# Side-chain changes in a minibinder against a nucleoside phosphorylase domain-containing protein

The target was a nucleoside phosphorylase domain-containing protein from Alphaproteobacteria.

Target sequence: MTLLESRRRETVVSAPGPILVVTGMKREAACVAGEGVIALCSGANVAKLRADLDRLQEQRFSAVVSFGLAGALDHSLRPGDLLIADTVVFGHHRHQTHERLSEALAEGVAAKRCRAVSGAIVGVDHPAMDRRAKAHLRDSARARAVDMESHLAADFARDRGIPFAVVRAISDPAHRALPPLAAKALTPAGDICKKTVARELVRAPRQMGGLILAGLDSRAAFRSLGRCGPLLGPLLGLVLADL

Starting minibinder sequence: MEEMVELNDKQMLKLLAIVTNIIVDGEGLTYKEIEEEGDKLGKAVGIKEGDKFEISKKDLKFIIFFIKIIVKDFPEKYDEKFYKFLDELEKLAN

The two are predicted to dock like this:
């Protein structure tokens, strides 16, 4: 082996790029933090997420994953279920996820003893706040769950020909309204503002019960995300290397 | 026909700390941390010594019920002082 041949081997390595993980909250992003992952936090702000994605349009990614919480539209879904979506719906559009990535994710989730479910997720630009809004959305989109990031992540990946997957933990069940405070307290940075929460609870203490229920739902969901988030880099890296 | 009860400022501060932690952090708080966080939140939102707050017995019972469920996940955090505080609230709710 000549010196030239050794140097060519070292310099010819082409990295496929990191995995882009699109989340709504810092706590969600923390579940996937690690080598080979770039995480975005929308802060439940679609305009911000669009701007962040536009800034990344020239960067190479090996895959895009929508990761975080979702609200249930299907009454069979329970807090802590992990939706590995096969389809993302937005308006008239249905975007298929990458089959091999989704299958590998479902197997990895099952190996961590989390309940994996499949089906469509619908992306929305505004939160689905109550049962009627959720029921209407379920019927019109033929979707099992809803979030605010998956449709933007899907568009980004489709426009660039990048493999795309969805891993979303069910938080609020279909029969329960999301408390109005939940959206109000989320900052653009993806944090929950404790001052905002406290102020609203002083104004209307009756909200405490509903917020505690939402907290229990989100705890189950975050437990599932914490178990499975570390799988994204290693597992998807292996699958993508075989493509 | 809702039966109402009154919470004093200190009771409200502790409830704010407990409920906010459940919503935001979910990691549990020691009783000392509940008092410290309650003081911080109270200052941030303008609660003053002697302030009073009304809540229905029904709502307070509901809140206590769920707090009891959640604290079981963090047995090392919640001590005898915490459970005495919950008993205090339970007496108001009944």

All structures and binding effects described here were predicted by computation, not measured.

## Mutant 1: A44Q

Ala44, in helix 2 of the binder, rested against target Lys195 and was changed to glutamine. For binding to the target, A44Q was predicted to have essentially no effect.

Gln44 touched the same lysine, and binder Ile47 came into contact with target Val202. The longer side chain found no new partner, which probably explains why it added little. The starting design remained the parent sequence, on which the next change was made.

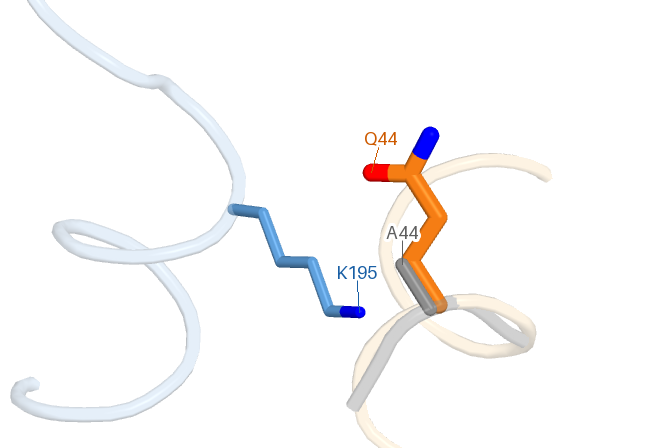
A44Q beside target Lys195, with the old side chain in gray, the new one in orange and the target residue in blue. The close-ups each come from a single predicted structure, whose polar contacts are dashed; some don't hold up in repeat predictions, and the text doesn't count them.

## Mutant 2: I23Q

Ile23, in binder helix 1, lay against target Leu211 and was replaced by glutamine. The I23Q substitution was neutral with respect to predicted affinity for the target.

Gln23 stayed against Leu211 and formed a hydrogen bond to its backbone, but binder Thr20 and Asp25 lost their contacts with target Lys194. A polar group must shed water to bond at an interface, so gains and costs may have cancelled. The change was not kept.

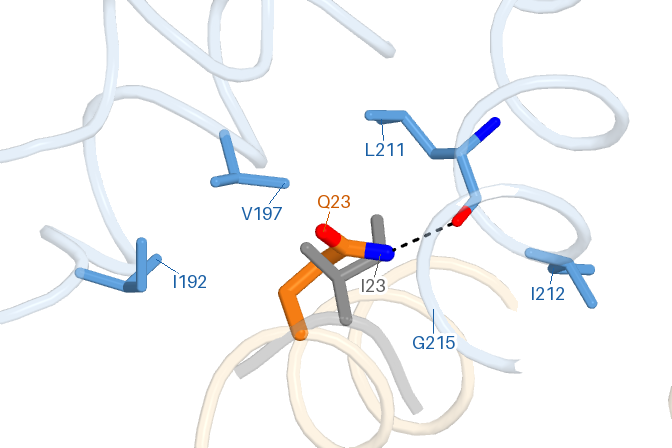
I23Q among target Ile192, Val197, Leu211, Ile212 and Gly215.

## Mutant 3: G26E

Gly26, a binder loop residue that only grazed target Arg219, became glutamate. The modelled interaction of the G26E variant kept about the strength of the parent sequence.

Glu26 formed a salt bridge with target Lys194, while binder Asp25 and Glu37 lost theirs, and Asp25 paired with target Arg27 instead. The bridge from binder Asp73 to target Arg223 also disappeared. The added charge seems merely to have reshuffled the ion pairs, and Gly26 was retained.

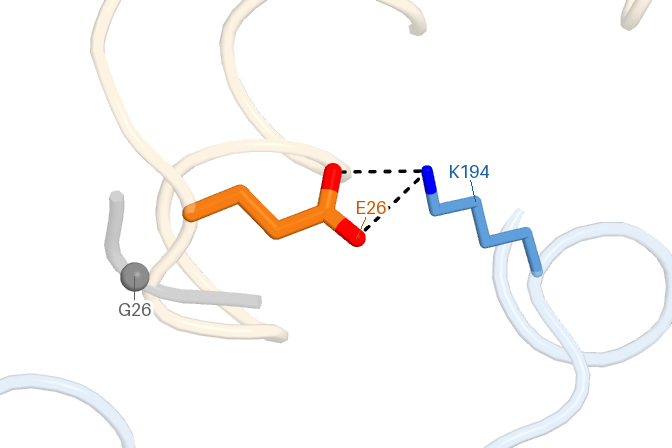
G26E shown with target Lys194.

## Mutant 4: E37W

Glu37, in binder helix 2, formed a salt bridge with target Lys194 and was changed to tryptophan. The computed reading of E37W was that it probably made no real difference to affinity.

Trp37 leaned on the same lysine. Lysine carries its charge at the end of a hydrocarbon chain, so contact with a ring may have stood in for the ion pair. The parent sequence was unchanged.

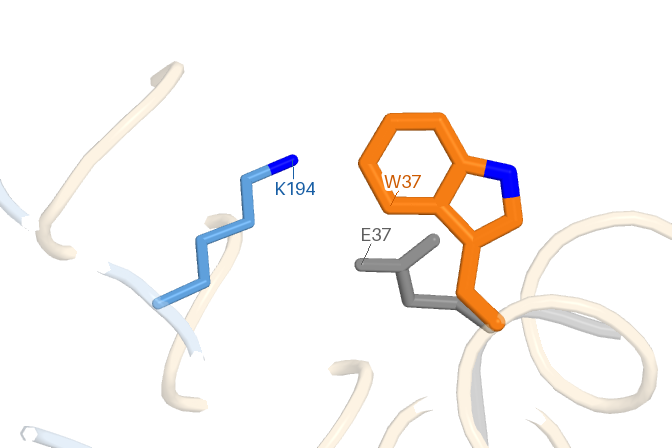
E37W next to target Lys194.

## Mutant 5: I22E

Ile22, in binder helix 1, touched target Ile212 and was replaced by glutamate. The takeaway for I22E was that predicted binding held steady.

Glu22 made a salt bridge with target Arg219 in place of the nonpolar contact, and binder Ile70 parted from target Leu216. With both nonpolar and charged surface within reach, this position apparently traded one interaction for another of similar worth. Ile22 stayed.

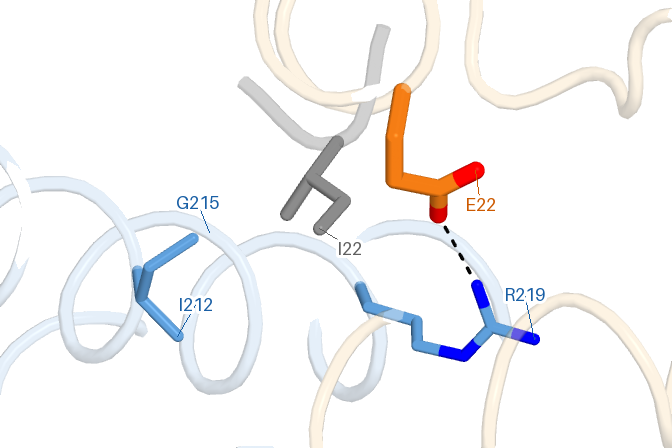
I22E near target Ile212, Gly215 and Arg219.

## Mutant 6: F62A

Phe62, in binder helix 3, covered target Gly209 and Leu213 and was cut back to alanine. Toward the target, F62A was computed to be neither favorable nor unfavorable.

Ala62 had no lasting contact with the target, and binder Thr20 lost touch with target Lys194. That a whole ring could go at no evident cost suggests it supplied little binding energy. The change was not carried forward.

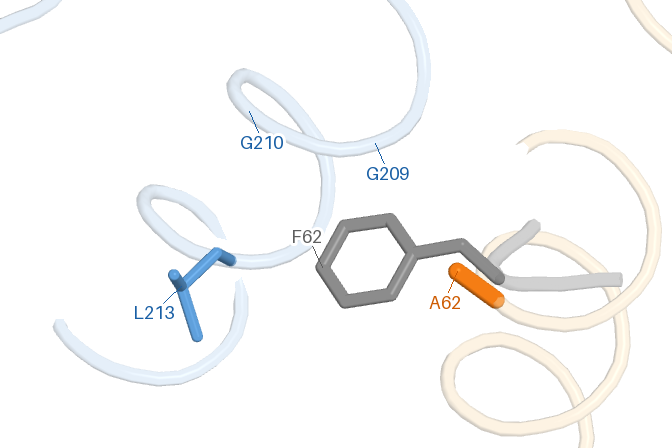
F62A opposite target Gly209, Gly210 and Leu213.

## Mutant 7: I63T

Ile63, in binder helix 3, sat against target Met208 and Ile212 and was changed to threonine. The I63T substitution left predicted affinity about where it was.

Thr63 kept the contact with Ile212 and formed a hydrogen bond to the backbone of target Gly209. Threonine is compact, uncharged and branched like isoleucine, and its hydrogen bond may have offset the lost contact with Met208. The parent sequence kept Ile63.

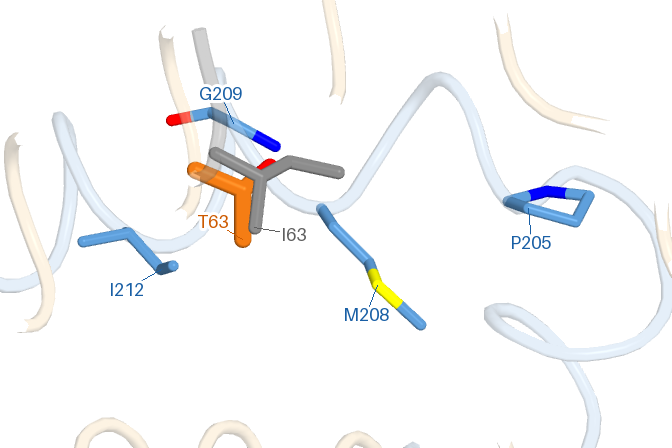
I63T with target Pro205, Met208, Gly209 and Ile212.

## Mutant 8: V45A

Val45, in binder helix 2, contacted target Ala198 and Arg199 and was shortened to alanine. In the prediction, the V45A variant bound about as strongly as the parent sequence.

Ala45 kept both partners and, along with binder Ile47, reached target Val202. The backbone of binder Ala44 gained a hydrogen bond to Arg199, while binder Asp59 left target Arg206. A small settling of the helix could have made up for the missing bulk. The change was set aside.

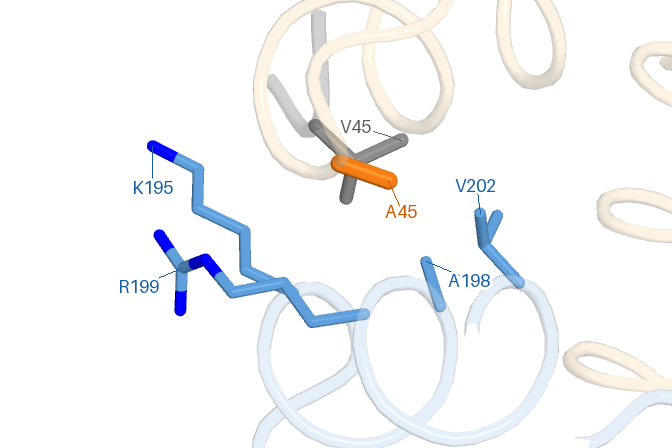
V45A facing target Lys195, Ala198, Arg199 and Val202.

## Mutant 9: D25Y

Asp25, at the end of binder helix 1, formed a salt bridge with target Lys194 and was replaced by tyrosine. D25Y was best read as making no real difference to predicted affinity.

Tyr25 made a backbone hydrogen bond to target Arg27, an interaction that requires no ring. Binder Ile23 gained contact with target Val197, and binder Ile55 lost contact with target Pro205. The original salt bridge appeared dispensable, as ion pairs exposed to water often are. The parent sequence stood.

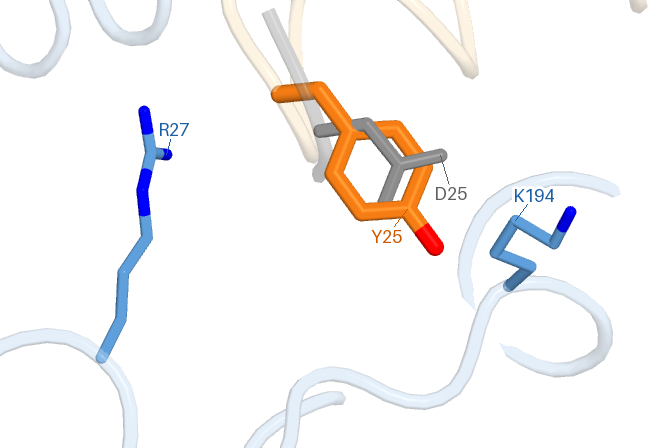
D25Y with target Arg27 and Lys194.

## Mutant 10: V19T

Val19, in binder helix 1, nestled against target Leu201, Met208 and Ile212 and was changed to threonine. The result for V19T was that predicted binding improved.

Thr19 kept those neighbors and added target Leu211. Along the same binder helix, Leu16 reached target Met208, Ile22 reached target Gly215, and Thr20 shifted from target Lys194 to Ala198. In binder helix 3, Phe62 lost target Leu213 and Ile63 lost target Ile212.

Threonine has nearly the shape of valine, and helix 1 may have seated better with it. No hydrogen bond from the hydroxyl to the target appeared, however, so the contacts do not explain why a more polar residue helped. V19T entered the parent sequence.

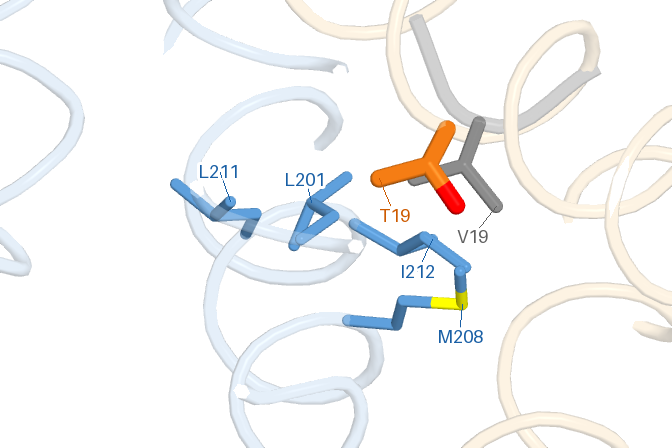
V19T among target Leu201, Met208, Leu211 and Ile212.

## Mutant 11: F66S

In the new parent sequence, Phe66 of binder helix 3 spanned target Gly209, Ile212, Leu213 and Leu216. It was changed to serine. For binding to the target, F66S had no appreciable predicted effect.

Ser66 kept all of these partners except Leu216 and formed a hydrogen bond to the Gly209 backbone. Binder Phe62 and Ile70 took up contacts with target Leu213 and Leu216, respectively, although binder Met12 lost target Val202 and Met208. Neighboring side chains probably compensated for the missing ring. Phe66 was retained.

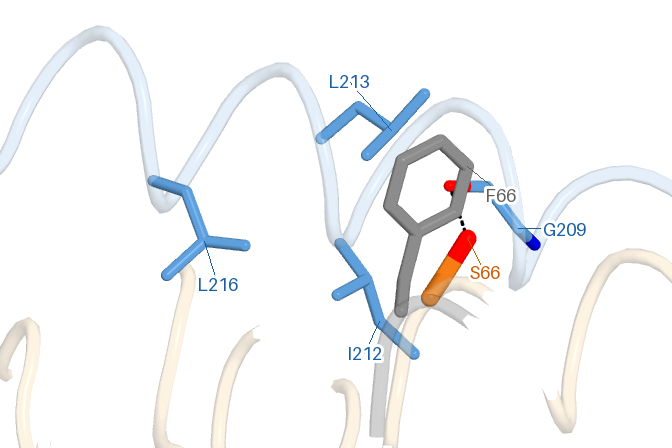
F66S against target Gly209, Ile212, Leu213 and Leu216.

## Mutant 12: I23Y

Ile23 of binder helix 1, still in contact with target Leu211, was this time changed to tyrosine. The I23Y substitution enhanced predicted affinity for the target.

Tyr23 kept Leu211 and extended to target Ile192, Val197 and Ala214. Binder Thr20 returned from target Ala198 to Lys194, and binder Ile22 left target Gly215. The ring probably filled a nonpolar recess that neither isoleucine nor the flexible, polar glutamine had covered well, though glutamine had been tried before V19T was present. I23Y joined V19T in the parent sequence.

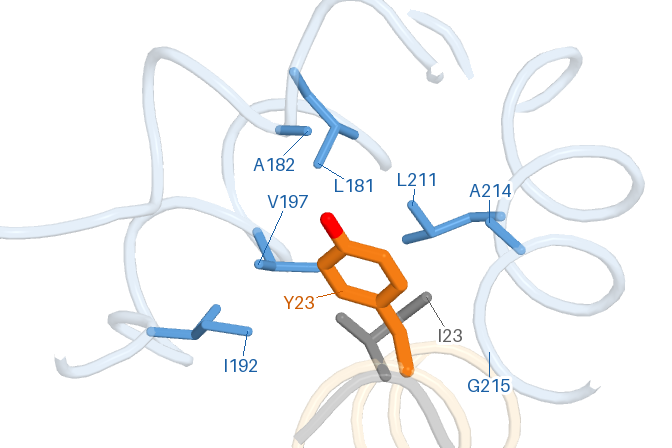
I23Y with target Leu181, Ala182, Ile192, Val197, Leu211, Ala214 and Gly215.

## Mutant 13: I63K

Ile63 of binder helix 3, which now touched only target Met208, was replaced by lysine. The modelled interaction of the I63K variant lost a great deal of strength against the parent sequence.

Lys63 lay against target Met208 and Ile212 but formed no salt bridge. Helix 3 gained contacts elsewhere, including a bridge from binder Asp73 to target Arg223. In binder helix 1, however, Met12, Leu16 and Thr19 lost target Pro205, Ala198 and Ile212, respectively.

Since threonine had been tolerated here in the starting design, polarity alone was an unlikely cause. More plausibly, a long, charged side chain was costly to bury on nonpolar surface and disturbed the seating of helix 1. The change was rejected.

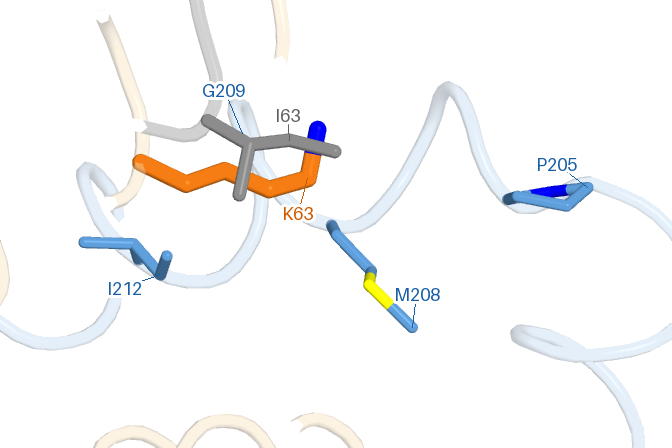
I63K near target Pro205, Met208, Gly209 and Ile212.

## Mutant 14: E37Y

Glu37 of binder helix 2, still paired with target Lys194, became tyrosine. The computed verdict on E37Y was probably no real difference in affinity.

Tyr37 rested on Lys194, and binder Tyr23 lost contact with target Val197. As with tryptophan, a ring against the lysine seemed about as useful as the salt bridge. The parent sequence kept Glu37.

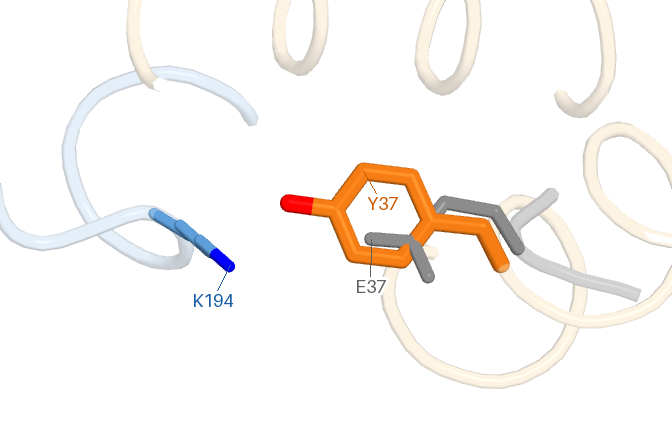
E37Y beside target Lys194.

## Mutant 15: F62Y

Phe62 of binder helix 3, by now touching only target Gly209, was changed to tyrosine. The takeaway for F62Y was that binding was expected to hold steady.

Tyr62 made no persistent contact with the target. Together with the alanine mutant, this suggested that position 62 was peripheral to binding. The change was not adopted.

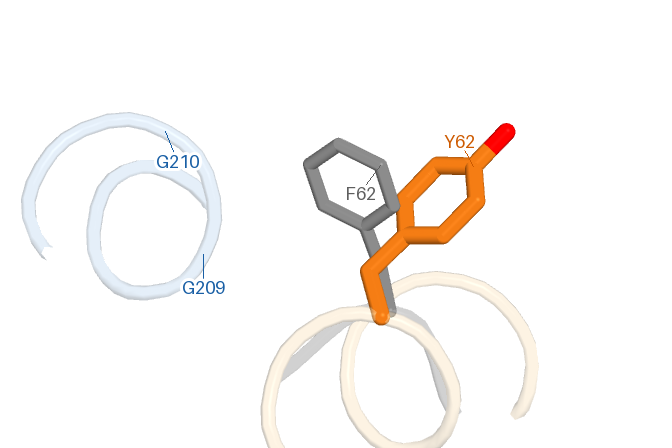
F62Y opposite target Gly209 and Gly210.

## The final design: V19T+I23Y

The best design of the series was V19T+I23Y, whose predicted binding was far better than that of the starting design. Its interface was modelled with confidence.

Final sequence: MEEMVELNDKQMLKLLAITTNIYVDGEGLTYKEIEEEGDKLGKAVGIKEGDKFEISKKDLKFIIFFIKIIVKDFPEKYDEKFYKFLDELEKLAN

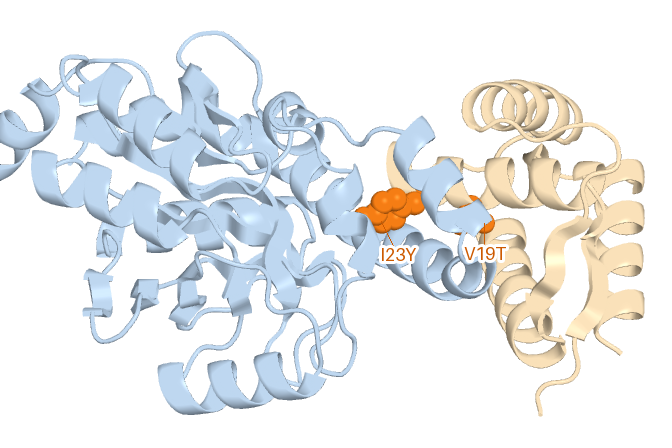
The whole final complex, with the target in pale blue, the binder in pale orange and the V19T+I23Y side chains as orange spheres.

## What the target wants from a binder

The predictions favored a binder that laid helix 1 along the nonpolar surface formed by target Leu201, Met208, Leu211 and Ile212. Binder Met12, Leu15 and Leu16 contributed to this contact but were never varied. At binder position 19, small, branched threonine was preferred to valine. At position 23 the preference was for tyrosine, whose ring reached target Ile192, Val197 and Ala214.

The surrounding binder positions were more permissive. Position 37 accepted an acid or an aromatic ring against target Lys194, and position 22 accepted isoleucine or glutamate. Individual changes at positions 25, 26, 44, 45, 62 and 66 left predicted affinity about the same, even when they created a hydrogen bond or salt bridge.

Binder position 63, facing target Met208 and Ile212, did best with a compact, uncharged side chain such as isoleucine or threonine, and lysine there was the change to avoid. Overall, the predictions favored a close fit to the target's nonpolar surface, with unpaired charge kept away from its center.